User: The target is TusB, a sulfurtransferase complex subunit from a Pseudomonadales bacterium, and the binder is a nanobody.

Target sequence, possibly a single domain: MSTLHIINKQLPAQGLSACLRVMRPGDAILLIEDGVYLCATEPIAALPDTVHCHVLQEDLQARGLALPVAADNCQMVNYTGFVTLVCSHSRSLGWC

Starting nanobody: EVQLVESGGGLVQAGGSLRLSCVASGITISNHNMAWYRQPPGNERDWVATIKRSNLTYADSVKGRFTVSRDNAKNTLYLQMNSLEPEDTATYYCWDTGALIWGQGTLVTVSS

Predicted complex (target, then binder):
């Protein structure tokens, strides 16, 4: 089992890269709230292929955002998907 | 009901080829990031390949031998496996990142 990394705020690229350095194979990322702005950023584009990144559709919609086609590493999920992610990982870590 | 069903596994001699299928029902997979994983006997699941909206990537151990593809009209993900080796023996699973579901797996056994 693995860790779900939840990011709920915009981070500078250095801070986001630090978060990503602790990830292990099988970990997942979930971008919520203001974290949804990160989905097209370079650290997310550079994620290893063993790590899946998700972005909450409801939080994109609340901000009037669409997921850009170029944000290939971000998979949109809805609130049901958020619950599934939390339930399918052995722990969740928030990043501030 | 939403599910992924893998098929195409079986026994094959080393050097042989197999094509695995992962048929999705209850969802449309065309814009989902999807992956193949494999679980060798007695080991953890290992990542094999990922197909994204505009990119595909492979584990180093399978590069040049395995090809992932997707047929949107059939709502099916494929894994073409060539030049199979005994260490490729595993249960192969497909994973849909958008629907957050695994398939049931299909067993591939590669004999010497």
């Amino acid at each position: 089992m693995s860790t779900l990394h939840i990011i709920n705020k915009q981070l500078p690229a250095q801070g986001l890269s630090a978060c990503l350095r602790v990830m292990r194979p099988g970990d997942a990322i979930l971008l919520i709230e203001d974290g949804v702005y990160l989905c097209a950023t370079e650290p997310i584009a550079a994620l290893p292929d063993t790590v899946h990144c998700h972005v909450l559709q409801e939080d994109l919609q609340a901000r009037g955002l669409a997921l850009p086609v170029a944000a290939d590493n971000c998979q949109m999920v809805n609130y049901t998907g958020f619950v599934t992610l939390v339930c399918s990982h052995s722990r969740s870590l928030g990043w501030c | 009901e939403v599910q992924l069903v893998e098929s195409g596994g079986g026994l094959v001699q080393a050097g042989g080829s197999l094509r695995l299928s992962c048929v999705a029902s209850g969802i449309t997979i065309s814009n989902h990031n999807m992956a193949w994983y494999r679980q060798p006997p007695g080991n953890e699941r290992d990542w094999v390949a990922t197909i994204k909206r505009s990119n595909l990537t492979y584990a180093d151990s399978v590069k040049g031998r395995f090809t992932v593809s997707r047929d949107n009209a059939k709502n099916t993900l494929y894994l073409q496996m060539n030049s199979l080796e005994p260490e490729d023996t595993a249960t192969y699973y497909c994973w849909d990142t958008g629907a957050l579901i695994w398939g049931q797996g299909t067993l591939v056994t590669v004999s010497s």

Where does the nanobody sit?

Model: The modelled site spans target strands carrying H52, H54, Q75 and V77, loops around D49 and from L67 to C74, and a helical patch at G81, T84 and L85. The binder's CDR2 faces the acidic D49 and D72, while CDR3 reaches across the histidines to the helix. All structures and binding effects here are computed predictions, and none is measured. Numbering runs sequentially along each chain rather than following an antibody scheme.

User: Each variant is compared with the parent sequence, the best design so far. What does T to N at position 97 do?

Model: It gives a predicted gain and is carried forward. In CDR3, T97 rests against the target's H52, H54 and Q75. Asparagine keeps those contacts and adds a hydrogen bond to H54, while the binder's L100 also settles against H54. A compact amide probably suits the histidine's polar ring.

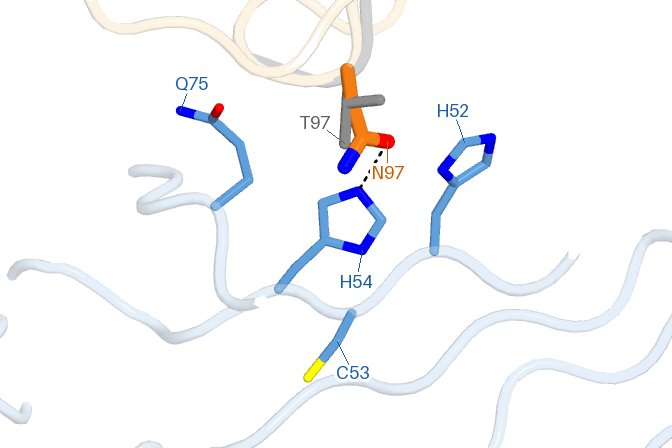
T to N at position 97 beside target H52, C53, H54 and Q75, with the old side chain gray, the new one orange and target residues blue. Each close-up shows one of several predicted models, with close polar atoms joined by dashes; the discussion ignores those that don't recur across predictions.

User: What about R to F at position 53, in CDR2?

Model: A large loss is predicted. The side chain of R53 lies against the target's D72 and hydrogen bonds to the backbone of A71 and C74. Phenylalanine offers neither hydrogen bond donors nor positive charge, which may matter beside an acidic loop. No reliable binding pose emerges for this variant.

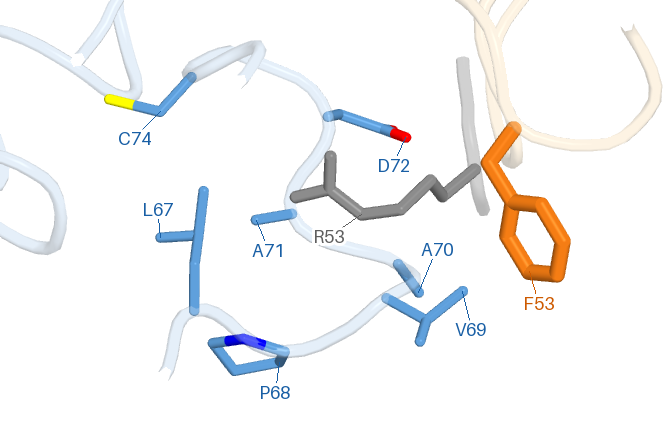
R to F at position 53, with target residues L67 to D72 and C74.

User: And N to Y at position 31?

Model: This variant is expected to be a much weaker binder. N31, in CDR1, only grazes the target's Q75, yet with tyrosine the complex cannot be modelled confidently. So slight a contact does not explain the result.

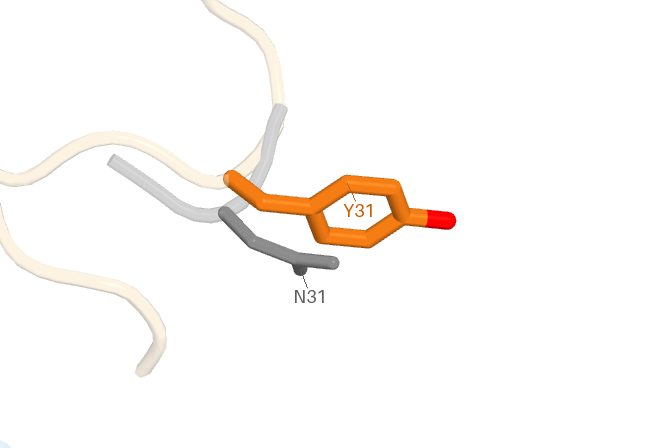
N to Y at position 31, with no target residue close enough to be drawn.

User: How does L to Q at position 100 fare?

Model: The prediction is a large loss. L100 in CDR3 covers the target's H54 and the helical G81, T84 and L85. Glutamine is similar in size but brings a polar amide to a largely nonpolar patch, where it would probably shed water without finding a partner. Its variant has no dependable pose.

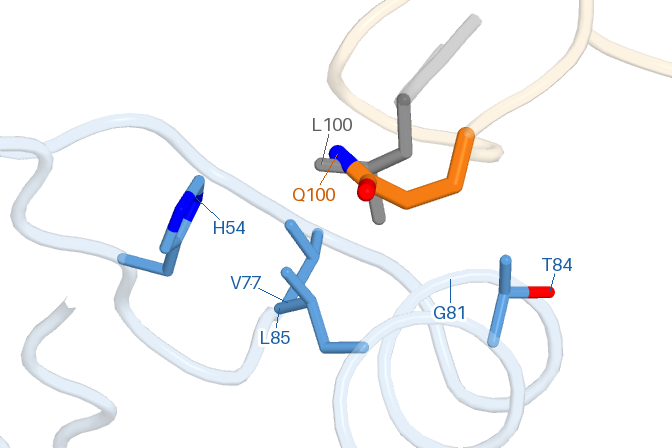
L to Q at position 100, among target H54, V77, G81, T84 and L85.

User: What happens with N to I at position 33?

Model: A stronger binder is expected, and this becomes the parent sequence, retaining N97. In CDR1, N33 hydrogen bonds to the backbone of the target's D72. Isoleucine gives that up and instead nestles against N73, C74 and Q75, keeping the bond from its own backbone to Q75. The binder's S54 also loses its side-chain bond to D72. Snug nonpolar packing appears to outweigh the lost polar contacts.

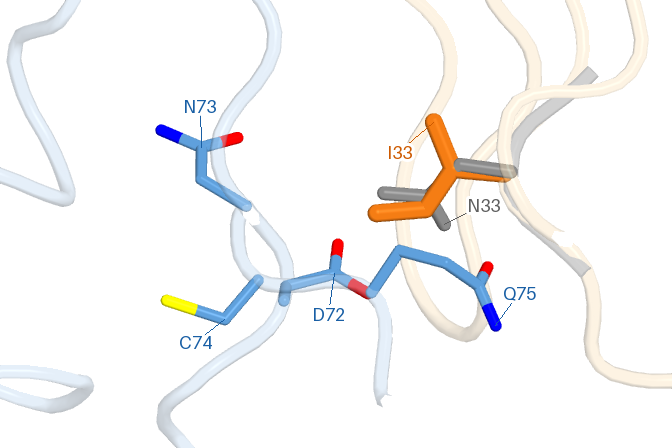
N to I at position 33, next to target D72, N73, C74 and Q75.

User: What follows from S to Y at position 54?

Model: It brings a predicted gain, so Y54 joins I33 and N97 in the parent sequence. Serine at this CDR2 position holds the target's D72 through a backbone hydrogen bond. Tyrosine preserves it and lays its ring against V69 and D72, and that extra covered surface is a likely source of the gain. The neighboring binder residue R53 also trades its bond to the target's C74 backbone for one to the P68 backbone.

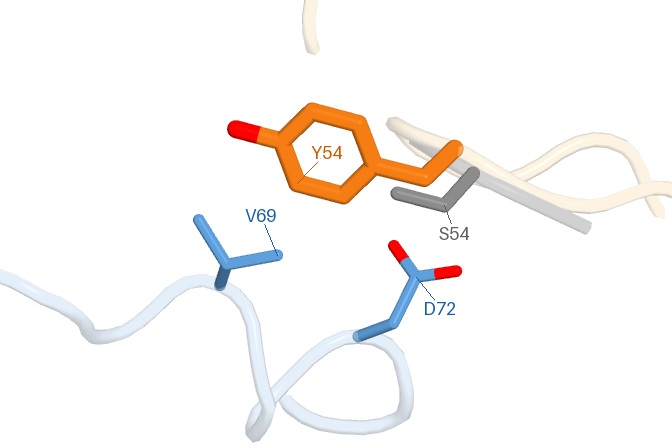
S to Y at position 54, with target V69 and D72.

User: And R to N at position 53?

Model: Binding is predicted to be much weaker. R53 now stretches along the target's L67 and bonds to the backbone of P68 and A71. Asparagine can donate hydrogen bonds, but it is short and neutral, and it yields no trustworthy pose. Polarity alone seems insufficient here.

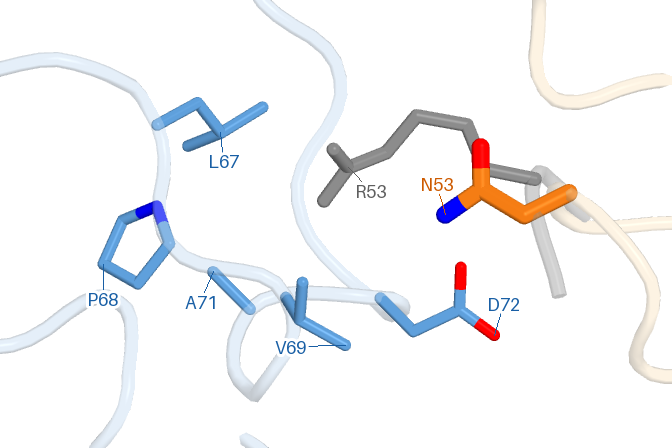
R to N at position 53, laid onto the parent's pose, near target L67, P68, V69, A71 and D72.

User: What does I to Y at position 33 give?

Model: A large predicted loss. Tyrosine reaches the target's D49 with a hydrogen bond and touches H52, retaining the N73 contact and the backbone bond to Q75. However, it loses isoleucine's packing against C74 and Q75. Since isoleucine also outperforms asparagine, this spot seems to reward a compact nonpolar fit over an added hydrogen bond.

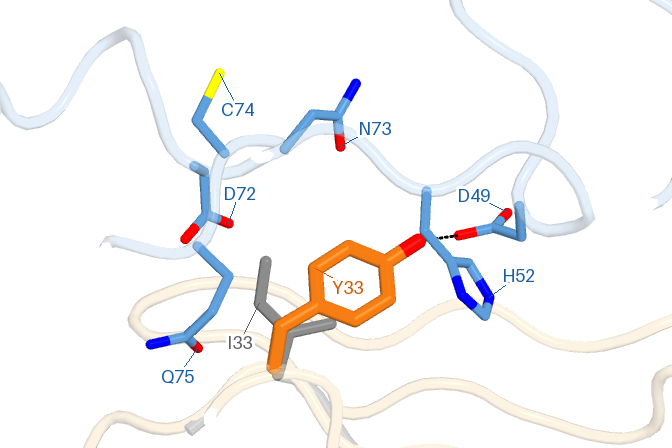
I to Y at position 33, with target D49, H52 and D72 to Q75.

User: How about N to W at position 97?

Model: The variant is expected to be a weaker binder. Tryptophan still meets the target's H52 and Q75 but loses both the packing and the hydrogen bond with H54. Elsewhere, the binder's R53 gains a salt bridge to D72 and releases the P68 backbone. Of the residues tried at 97, only asparagine bonds to H54, which may be why it fares best.

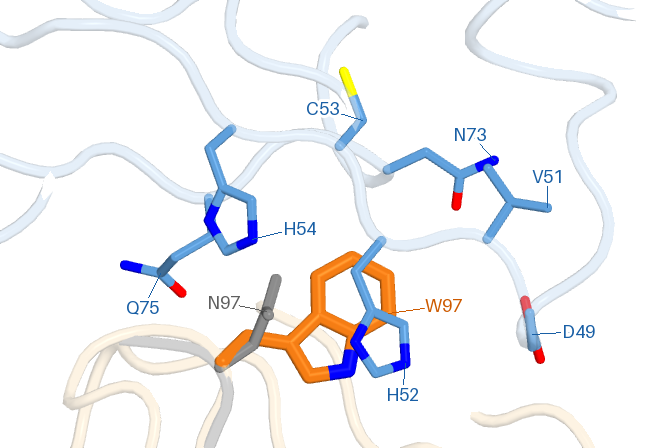
N to W at position 97, surrounded by target D49, V51 to H54, N73 and Q75.

User: And Y to D at position 54?

Model: That replacement produces a large predicted loss. It removes the ring lying against the target's V69 and D72 and would put a negative charge beside D72. Lost packing and repulsion could both contribute, though the pose is too uncertain to tell.

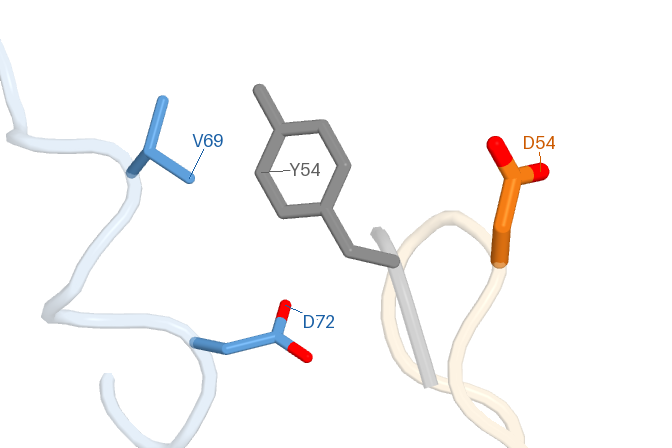
Y to D at position 54, laid onto the parent's pose, beside target V69 and D72.

User: What is the effect of R to K at position 53?

Model: Predicted binding is essentially unchanged, and the parent sequence keeps arginine. Lysine retains the backbone bond to the target's D72 but lacks arginine's contacts with L67, P68 and A71, so those appear dispensable. What lysine shares with arginine, unlike phenylalanine or asparagine, is a long, flexible, positively charged side chain, which plausibly suits the acidic surroundings.

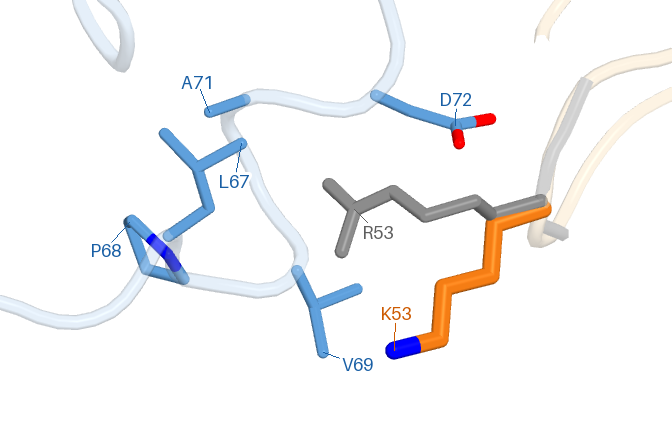
R to K at position 53, with target L67, P68, V69, A71 and D72.

User: What about G to Q at position 98, in CDR3?

Model: Expect a much weaker binder. G98 only brushes the target's Q75 and V77. Glutamine presses against Q75 and hydrogen bonds to it and to the M76 backbone, while the binder's R53 regains its bond to the C74 backbone. But binder K52 loses its bond to N73, and binder N97 parts from Q75. The added side chain may disturb its neighbors, or the loop may need glycine's flexibility.

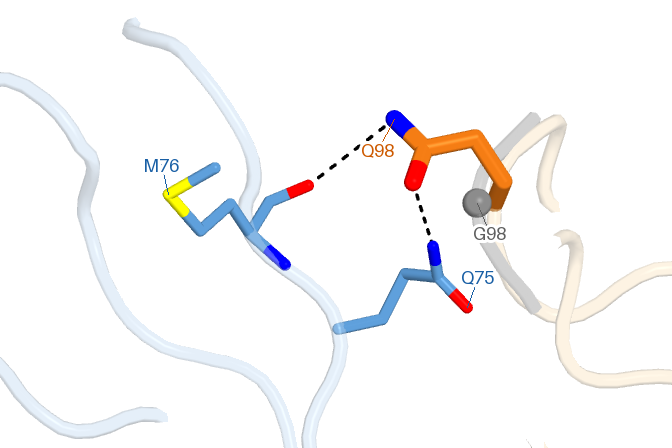
G to Q at position 98, next to target Q75 and M76.

User: How does K to H at position 52 turn out?

Model: The predicted loss is large, with no convincing pose. In CDR2, K52 forms a salt bridge with the target's D49, leans on D72 and hydrogen bonds to N73. Histidine is shorter and mostly uncharged at neutral pH, so it probably cannot link these two target loops in the same way.

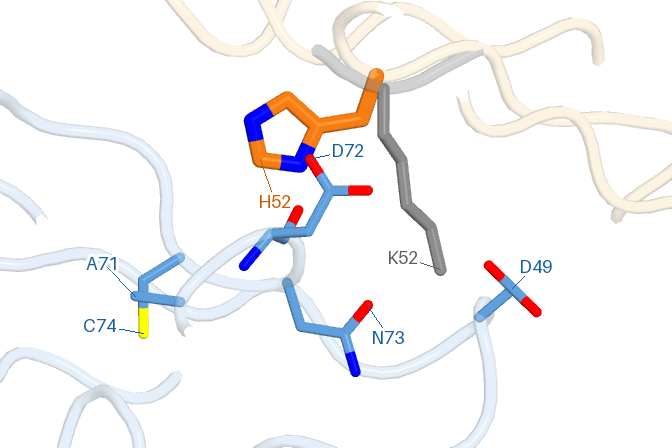
K to H at position 52, laid onto the parent's pose, with target D49 and A71 to C74.

User: And R to Y at position 53?

Model: This is expected to bind much more weakly. Tyrosine lies against the target's L67, D72 and Q75 and hydrogen bonds to Q75 and the M76 backbone. Arginine's bonds to P68 and A71 disappear, and the binder's K52 now touches N73 without bonding to it. Every neutral replacement tried at 53 brings a large predicted loss, which suggests that new contacts cannot make up for the missing charge.

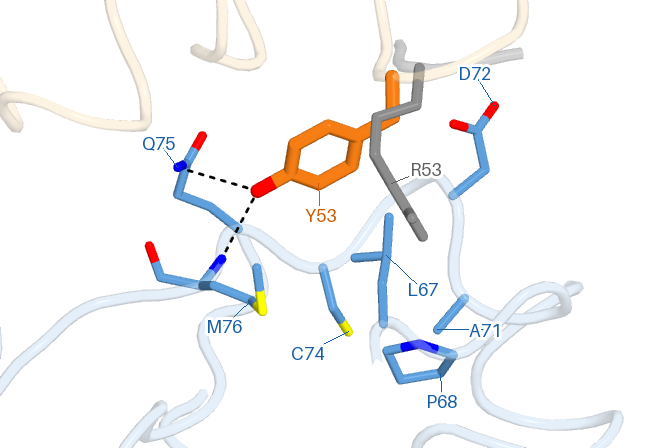
R to Y at position 53, among target L67, P68, A71, D72, C74, Q75 and M76.

User: What does N to Q at position 55 change?

Model: The prediction stays about level, and N55 remains in the parent sequence. At this CDR2 position, both residues hydrogen bond to the target's D72 through backbone and side chain. The slightly longer amide seems to do the same job.

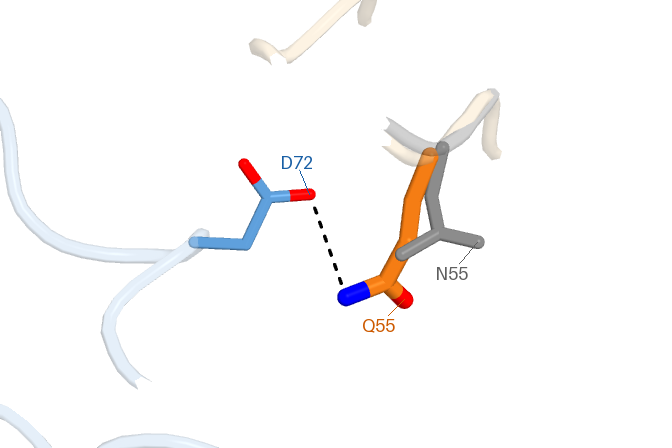
N to Q at position 55, beside target D72.

User: And T to K at position 57?

Model: It leads to a predicted loss. T57, in CDR2, both touches and hydrogen bonds to the target's D49. Lysine stays in contact but loses the bond and forms no salt bridge. A well-placed hydroxyl apparently serves better here than an opposite charge that is merely nearby.

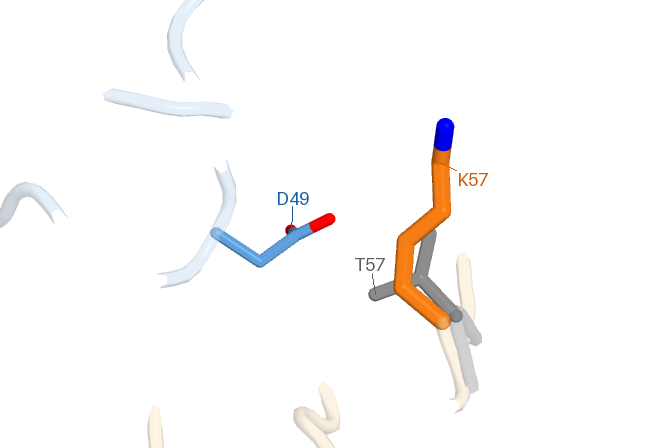
T to K at position 57, next to target D49.

User: Which design is best overall, and what does this target want from a binder?

Model: The best combines T to N at position 97, N to I at position 33 and S to Y at position 54. It is expected to be a much stronger binder than the starting nanobody, although its modelled interface is only moderately confident.

Its sequence: EVQLVESGGGLVQAGGSLRLSCVASGITISNHIMAWYRQPPGNERDWVATIKRYNLTYADSVKGRFTVSRDNAKNTLYLQMNSLEPEDTATYYCWDNGALIWGQGTLVTVSS

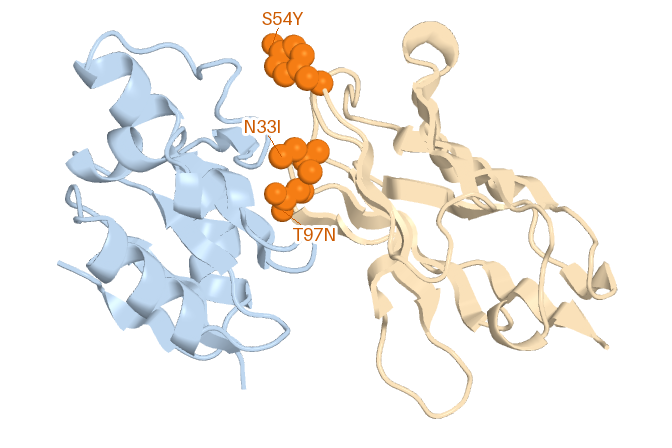
The whole final complex, with the target pale blue, the binder pale orange and side chains that differ from the start as orange spheres.

Around the target's D49 and D72, the predictions favor lysine at binder position 52, arginine or lysine at 53, an amide at 55 and threonine at 57. They favor nonpolar packing from isoleucine at 33 against N73 to Q75, tyrosine's ring at 54 against V69, and leucine at 100 against the helix. Asparagine at 97 suits the target's H54, with glycine kept at 98. The binder's Y37 and W95 meet target H52, and its W47 meets D49 and T50, but these positions are untested.

The predictions argue against losing the positive charge at 52 or 53, placing an acid at 54, making 100 polar or putting lysine at 57. They also disfavor the bulkier residues tried at 31, 33, 97 and 98, even where these add hydrogen bonds.